# Reading a nanobody interface with a DUF47 family protein

The target is a DUF47 family protein from Ignisphaera aggregans.

Target sequence: MNRTNIVQMLEDTVYKHSRYVERCKIALKRVSQGKKLDKLNEGLSNLAKLSKRLEEILRFISDSLSSKNLSIEEIESIATITFYIYEVSVEEERVIWLKYAKEFSNEQQIEDVNAHLMRLEHLKNVAKEVLDNVEKCSTFLFR

Starting nanobody, numbered sequentially rather than by an antibody scheme: EVQLVESGGGLVQAGGSLRLSCVASGIISSLNSIAWYRQPPGNERDWVATILRSGEIYADSVKGRFTVSRDNAKNTLYLQMNSLEPEDTATYYCWDNLRKIWGQGTLVTVSS

Backbone model:
């Protein structure tokens, strides 16, 4: 993972994630009308890949904060984007998985949903860790 | 001394428009950690909009009606509010998430 582009990677990934949230919301409504199951499955797969990538990027950022190789502008952007992930992105995806589970009640699909909910809790925890670390960095840098 | 100063609030009829400004100064040398929030009367503060380099992100309640923008030369963040509704009535704030600094806010009242 290339440090030079880490903030851009995080920003691009969160933006794509938000767009797939919208696509999945639309697809869920259409599946309840008997259409576009393939579109829902494709959208869900991409959404999960994007939230998994958000976690990977945030873990790399957490390591980068320890090395203190980030500029103040990068730290500011990380704080903004990570707060959005923590407060908004996780909850939006969680709601989508819960609505999916409501439409499909078989045991395998429920187990798959629970695995995704657990993954989202991990993402939220990593985001919280990054937020705590950038706050510590800002206190040190502004003294 | 660090300040976020919001301005542009006022009384407007439903369907009207307002443009809010948020000027950052002091140790807030950039707008990268700043976002728009609002607090309706008697309620908690709610996130409204964030500007990213890849695009803008909005709360569902304001999508399509509000536009966030920035002027880096003036260190100013803007919120263009169109098609205002009575439920948009709130005190509007800028918040620096990194530095944990709130502005004093600007009151927007939308009458029916």
């Amino acid at each position: 993972m290339n440090r030079t582009n880490i903030v851009q990677m995080l920003e691009d990934t969160v933006y794509k994630h938000s767009r797939y949230v919208e696509r999945c919301k639309i697809a869920l409504k259409r599946v309840s009308q008997g259409k576009k199951l393939d579109k829902l499955n494709e959208g869900l797969s991409n959404l999960a890949k994007l939230s998994k990538r958000l976690e990977e990027i945030l873990r790399f950022i957490s390591d980068s904060l320890s090395s203190k190789n980030l500029s103040i502008e990068e730290i500011e952007s990380i704080a903004t984007i990570t707060f959005y992930i923590y407060e908004v992105s996780v909850e939006e995806e969680r709601v989508i998985w819960l609505k999916y589970a409501k439409e499909f009640s078989n045991e395998q699909q429920i187990e798959d949903v629970n695995a995704h909910l657990m993954r989202l809790e991990h993402l939220k925890n990593v985001a919280k860790e990054v937020l705590d670390n950038v706050e510590k960095c800002s206190t040190f840098l502004f003294r | 001394e660090v300040q976020l100063v919001e301005s542009g609030g006022g009384l407007v009829q439903a369907g009207g428009s307002l443009r809010l400004s948020c000027v950052a100064s002091g140790i807030i040398s950039s707008l990268n950690s700043i976002a728009w929030y609002r607090q309706p009367p008697g309620n908690e503060r709610d996130w409204v909009a964030t500007i990213l380099r890849s695009g803008e992100i909005y709360a569902d309640s304001v999508k399509g009606r509000f536009t966030v923008s920035r002027d880096n030369a003036k260190n100013t963040l803007y919120l263009q509010m169109n098609s205002l509704e009575p439920e948009d009535t709130a005190t509007y704030y800028c918040w620096d998430n990194l530095r944990k600094i709130w502005g004093q806010g600007t009151l927007v009242t939308v009458s029916s």

All structures and binding outcomes here are computed predictions, and none comes from an experiment.

## CDR2 beside target Y84 and Y15

Binder I57, in CDR2, rests against target Y84. What does the small change I57L do?

Prediction: The mutant ranks far higher and becomes the parent sequence, on which new changes are built and judged. L57 still meets target Y84, while binder L98 gains a backbone hydrogen bond to target S138. Moving the side chain's branch away from the backbone may ease the fit, but the contacts hardly explain so large a gain.

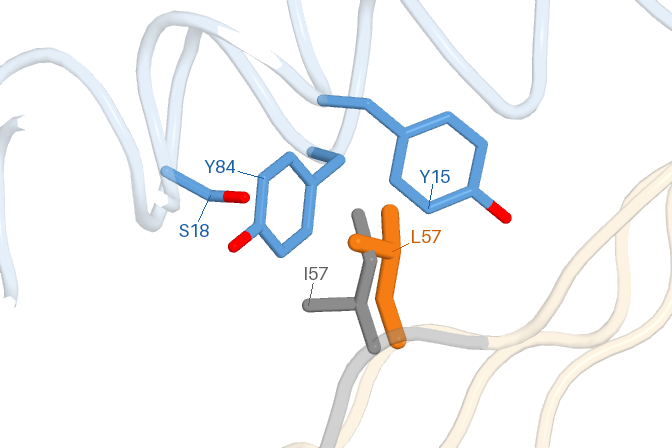
I57L beside target Y15, S18 and Y84, with the old side chain gray, the new one orange and target residues blue. The close-ups each come from a single predicted structure, whose polar contacts are dashed; the text follows the consensus of the predictions, so the two can differ.

Binder G55 only grazes target Y15. What happens when G55T gives it a side chain?

Prediction: The rank is about the same, and glycine stays. T55 lies against target E11 and Y15 and makes a backbone hydrogen bond to E11. Binder L98 loses its bond to target S138, so gains and losses may cancel.

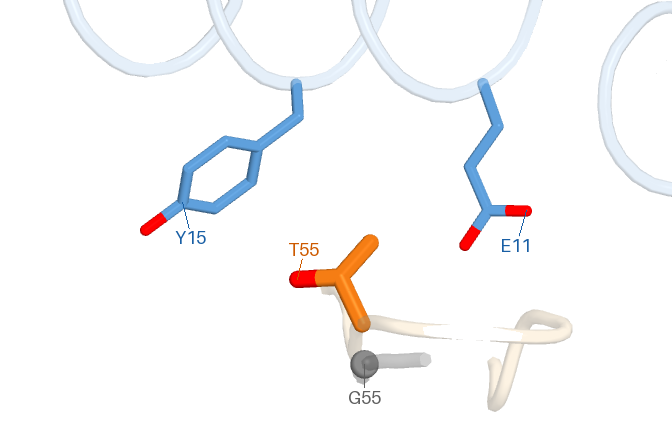
G55T with target E11 and Y15.

## CDR2, CDR3 and the acidic patches

Binder S54 hydrogen-bonds to target E11, while N97 in CDR3 bonds to the backbone of target A79 and touches F83. How do S54R and N97A fare together?

Prediction: The pair outperforms the parent sequence in silico and is carried forward. R54 touches target Q8 and forms a salt bridge with D12, and A97 fits against target A79 and F83. Binder Y37 also reaches target F83, and binder K100 gains salt bridges to target D132 and E135. Better charge pairing or a closer CDR3 fit could be responsible.

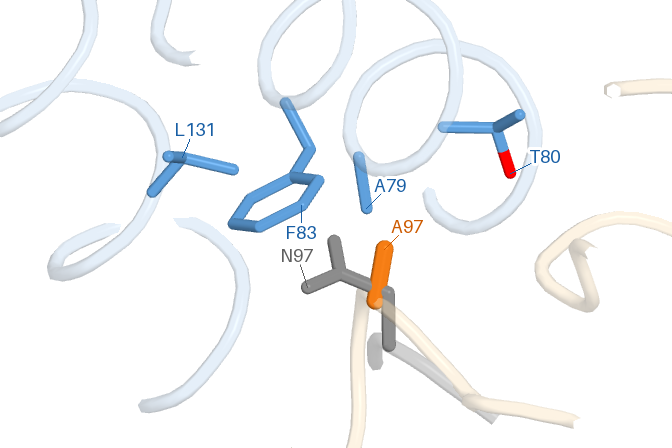
N97A among target A79, T80, F83 and L131.

Binder L31 has no stable target contact, R53 touches target V7 and pairs with E11, and binder K100 pairs with target D132 and E135. What follows from L31V, R53P and K100R?

Prediction: The mutant ranks higher and becomes the parent sequence. V31 still lacks a stable partner, and P53 rests on target E11 without the salt bridge. R100 keeps lysine's charge pairs and adds a hydrogen bond to the backbone of target L131. Arginine's broad, donor-rich tip plausibly suits this patch, although its contribution is not isolated.

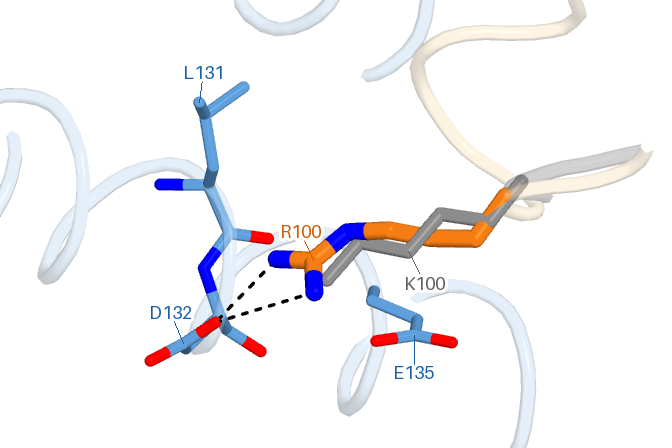
K100R with target L131, D132 and E135.

Binder P53 now touches target E11, binder L57 meets target Y15 and Y84, and binder R100 holds target L131, D132 and E135. Where do P53L, L57V and R100Y lead?

Prediction: Together they are predicted to weaken binding and are dropped. L53 adds a backbone bond to target E11, and V57 keeps both tyrosines. Y100 hydrogen-bonds to target L131 and D132 but cannot form salt bridges. The lost charge may matter, as may valine's isoleucine-like branching.

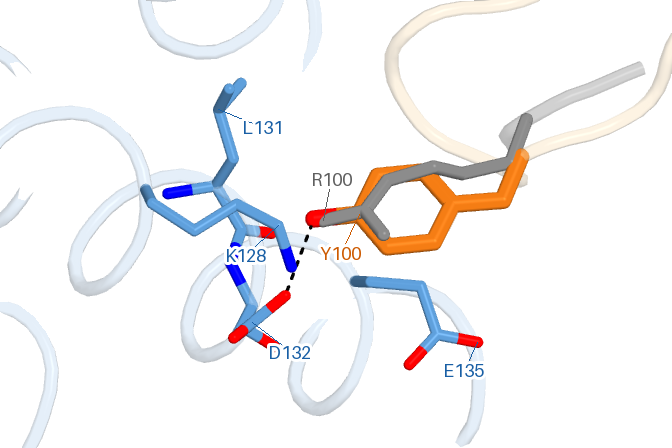
R100Y with target K128, L131, D132 and E135.

Binder R54 touches target Q8 and pairs with E11 and D12, while binder P53 meets target E11 and binder L57 meets the target tyrosines. What if P53R, R54S and L57I restore the starting CDR2?

Prediction: This mutant ranks lower and is not kept. R53 and S54 hydrogen-bond to target E11, but the salt bridges from position 54 disappear. I57 touches the same tyrosines as leucine, yet the earlier I57L result makes it a likely contributor.

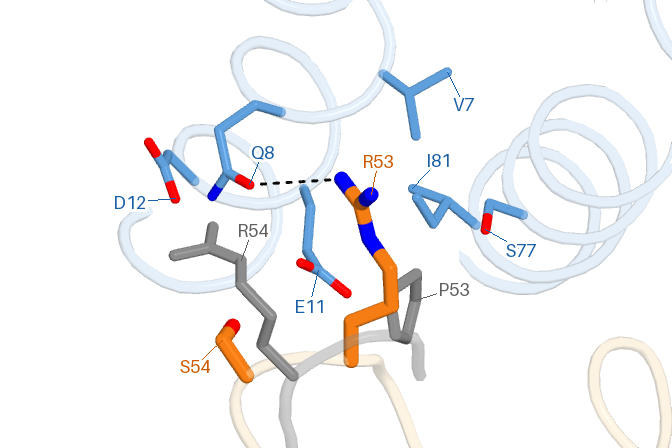
R54S and P53R near target V7, Q8, E11, D12, S77 and I81.

Binder I27 has no lasting target contact, L52 nestles against target E11, Y15 and I81, and binder R54 engages target Q8, E11 and D12. What do I27L, L52Y and R54H do?

Prediction: They are predicted to impair binding greatly, so the parent sequence stands. L27 reaches target F142, Y52 loses target Y15, and H54 replaces the salt bridges with hydrogen bonds to target Q8 and E11. Tyrosine may be too bulky at 52, but the changes cannot be separated here.

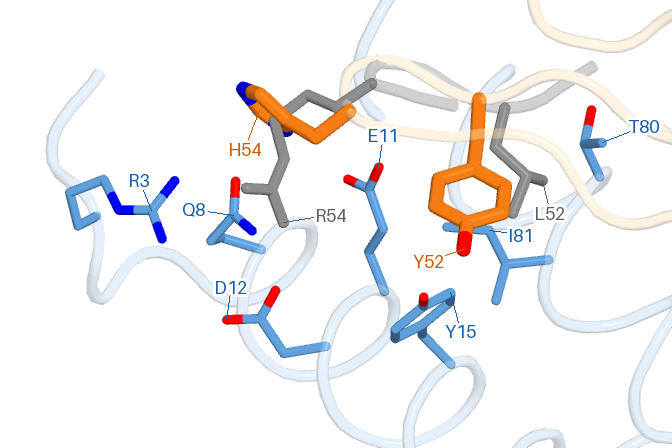
R54H and L52Y near target R3, Q8, E11, D12, Y15, T80 and I81.

## The helical face around target E11, Y15 and F83

Binder L57 lies against target Y15 and Y84. How does an aromatic ring, L57F, compare?

Prediction: It ranks about level, and leucine stays. F57 retains both tyrosines and extends to target V14 and S18. The site appears to have room for a ring, with no net reward for filling it.

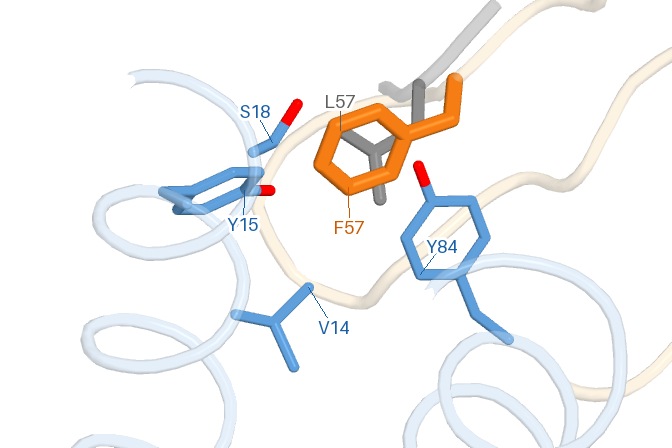
L57F with target V14, Y15, S18 and Y84.

Binder R54 forms salt bridges with target E11 and D12. What happens when R54N removes its charge?

Prediction: Computed binding is essentially unchanged, and the parent sequence is retained. N54 hydrogen-bonds to target E11 through both side chain and backbone, which suggests that a neutral polar residue is enough here.

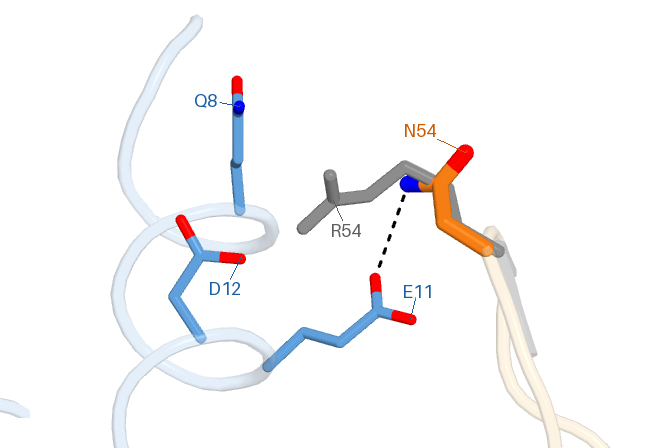
R54N with target Q8, E11 and D12.

Binder N32 hydrogen-bonds to target E76, binder L52 meets target E11, Y15 and I81, and binder A97 touches target F83. What comes of N32S, L52R and A97H?

Prediction: The mutant ranks far lower and is discarded. The nanobody docks differently, with S32 at target F83 and E87, R52 at target A79 and L131, and H97 at target E76, S77, T80 and I81. Larger polar residues at 52 and 97 may not fit the original packing.

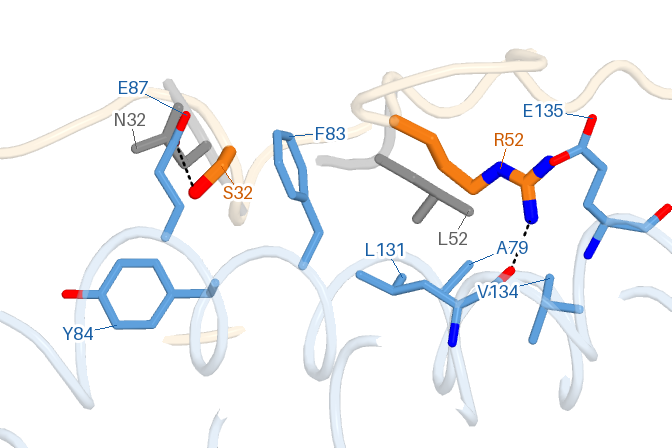
L52R and N32S, with the old binder overlaid on the new pose, near target A79, F83, Y84, E87, L131, V134 and E135.

Binder P53 rests on target E11. What does P53R do alone?

Prediction: The rank barely moves, and proline stays. R53 touches target V7 and makes a backbone bond to E11, while binder L52 loses target Y15. The gain that accompanies R53P earlier therefore probably comes from K100R or L31V, with the contacts pointing to K100R.

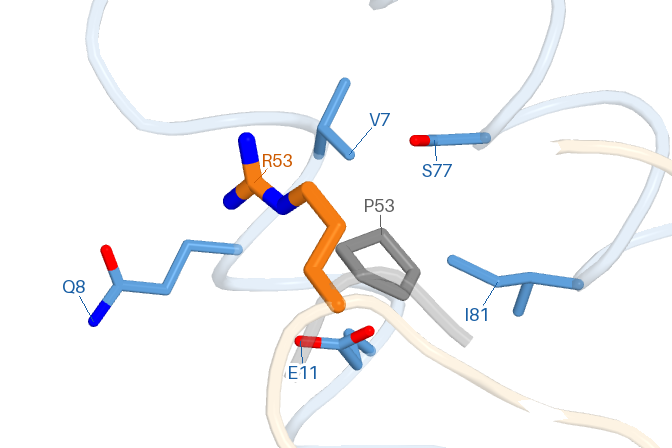
P53R near target V7, Q8, E11, S77 and I81.

And what of R54S alone, which replaces the binder arginine paired with target E11 and D12?

Prediction: It performs much like the parent sequence in silico and is not adopted. S54 hydrogen-bonds to target E11 as asparagine does. By inference, N97A is the likelier source of the gain it shares with S54R, and L57I the likelier source of the loss on restoring CDR2.

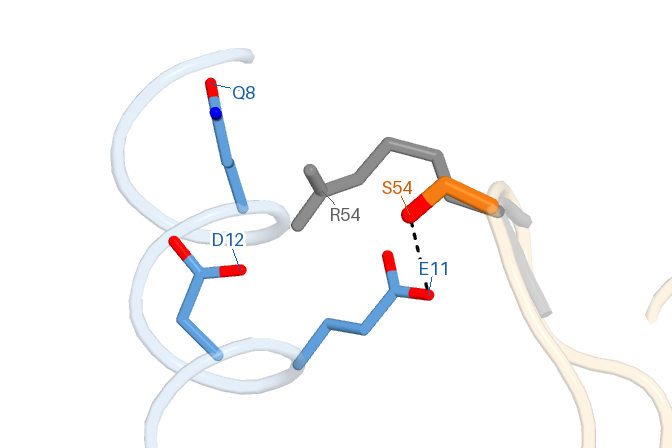
R54S with target Q8, E11 and D12.

## The surface around target E76 and V134, and the CDR2 flank

Binder N32 bonds to target E76, binder T50 brushes target T80 and Y84, and binder L98 sits among target I75, E76, A79, V134 and S138. How do N32S, T50V and L98S fare?

Prediction: The mutant underperforms in silico and is set aside. S32 trades target E76 for a backbone bond to T80, and V50 remains peripheral. S98 touches target E76 and makes a backbone bond to S138, but loses I75, A79 and V134. That missing hydrophobic contact is a plausible cause.

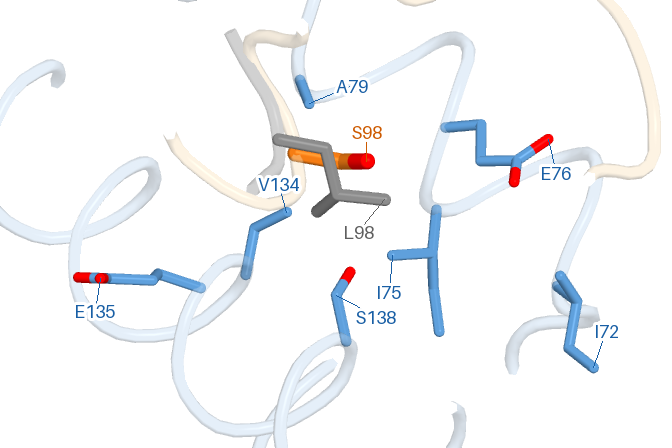
L98S among target I72, I75, E76, A79, V134, E135 and S138.

Binder L98 reaches from target I75 across to S138. What if L98V shortens it while keeping it nonpolar?

Prediction: The change is predicted to weaken binding, so leucine stays. V98 keeps target E76, A79 and V134 but loses I75 and S138. Spanning these helices appears to require length as well as hydrophobicity.

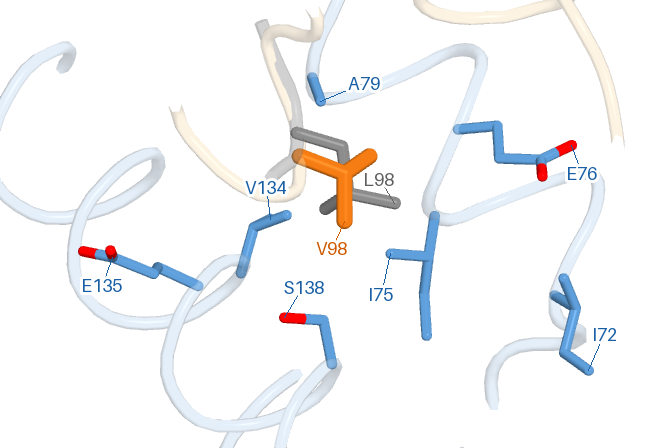
L98V among target I72, I75, E76, A79, V134, E135 and S138.

In CDR2, binder E56 makes a backbone hydrogen bond to target Y15. What is the effect of E56A?

Prediction: The mutant ranks about the same, and glutamate is retained. A56 makes the same bond, which suggests that the acidic side chain adds little.

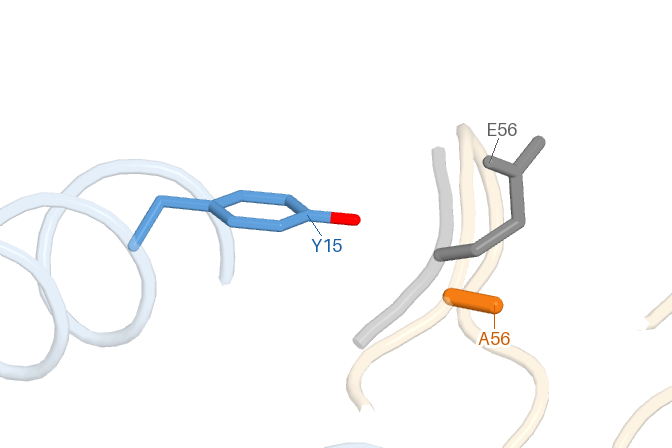
E56A beside target Y15.

Binder N32 bonds to target E76, and binder L98 covers the patch around target I75, A79 and V134. What do N32Y and L98Q bring?

Prediction: The pair is predicted to impair binding and is not kept. Y32 lies against target E73 and E76 and makes a backbone bond to T80, but loses the E76 hydrogen bond. Q98 keeps most of leucine's neighbors and bonds to the backbone of target V134. Burying a polar amide may be costly, though N32Y could also contribute.

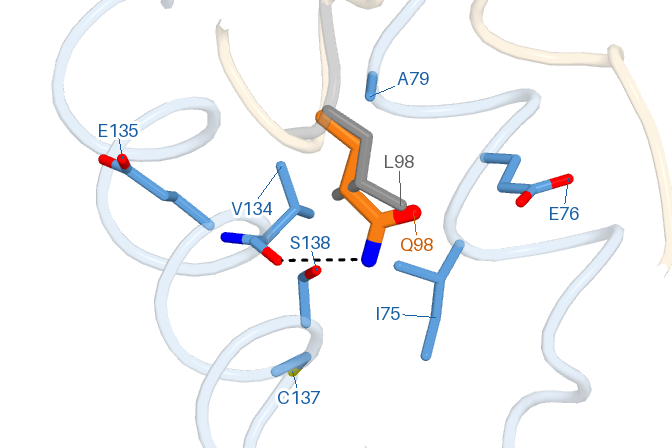
L98Q among target I75, E76, A79, V134, E135, C137 and S138.

Binder P53 touches target E11, the backbone of binder E56 bonds to target Y15, and binder L57 meets target Y15 and Y84. Where do P53R, E56P and L57I land?

Prediction: They rank lower, leaving the parent sequence in place. R53 touches target V7, E11 and S77, but P56 and I57 both lose target Y15. Proline may distort the backbone at 56, and isoleucine at 57 is again a suspect.

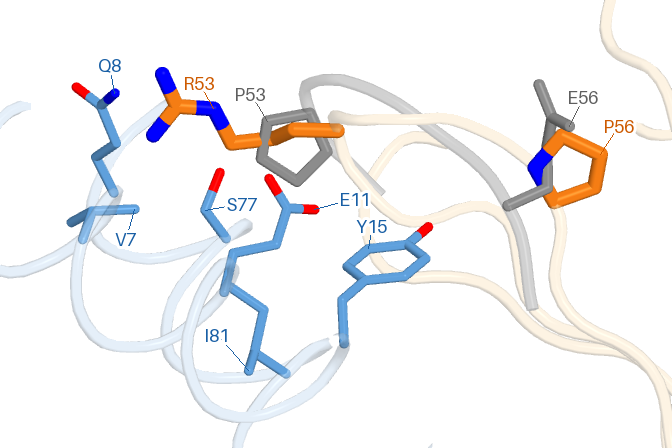
P53R and E56P near target V7, Q8, E11, Y15, S77 and I81.

Binder S30, in CDR1, hydrogen-bonds to target E76, and binder L57 meets target Y15 and Y84. What results from S30R with L57P?

Prediction: Modelled binding is about level, and neither change is adopted. R30 forms salt bridges with target E73 and E76, while P57 keeps only target Y84. Both changes may be neutral, or one may offset the other.

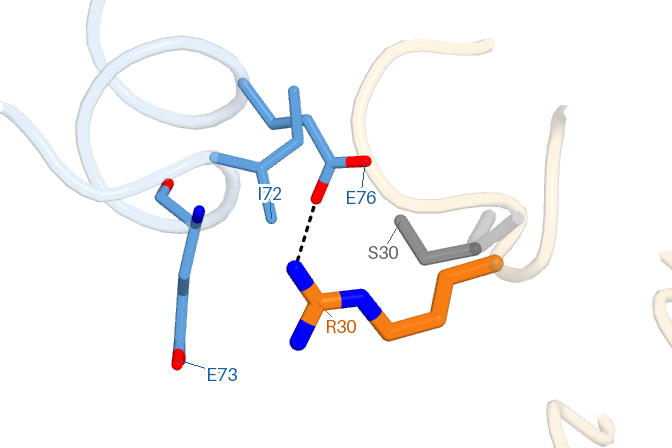
S30R with target I72, E73 and E76.

## The whole interface

The best design carries L31V, R53P, S54R, I57L, N97A and K100R. It ranks far higher than the start, and its interface is predicted with confidence.

Final sequence: EVQLVESGGGLVQAGGSLRLSCVASGIISSVNSIAWYRQPPGNERDWVATILPRGELYADSVKGRFTVSRDNAKNTLYLQMNSLEPEDTATYYCWDALRRIWGQGTLVTVSS

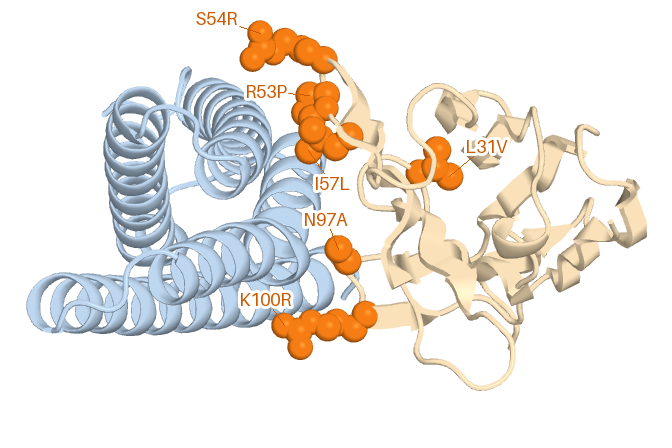
The final complex, with the target pale blue, the binder pale orange and side chains that differ from the start as orange spheres.

What does this target want from a binder? The predictions favor well-shaped nonpolar side chains against its helices. The clearest cases are binder L98, spanning target I75, A79 and V134, and leucine or phenylalanine at binder 57, against target Y15 and Y84. Support for binder L52 and a small A97 comes from combined changes. Binder Y37 and W95 cover target F83, and binder W47 covers target Y84 and V88, though none is varied.

Around this core, the predictions favor polar partners for the target's acids. Binder R100 pairs with target D132 and E135, and binder S30, N32 and R99 engage target E76. Binder 54 can meet target E11 with arginine, asparagine or serine, and 53 accepts proline or arginine.

The predictions disfavor isoleucine at binder 57 and valine at 98. With less certainty, they also argue against valine at 57, polar residues at 98, bulky replacements at 52 or 97, proline at 56 and loss of the positive charge at 100.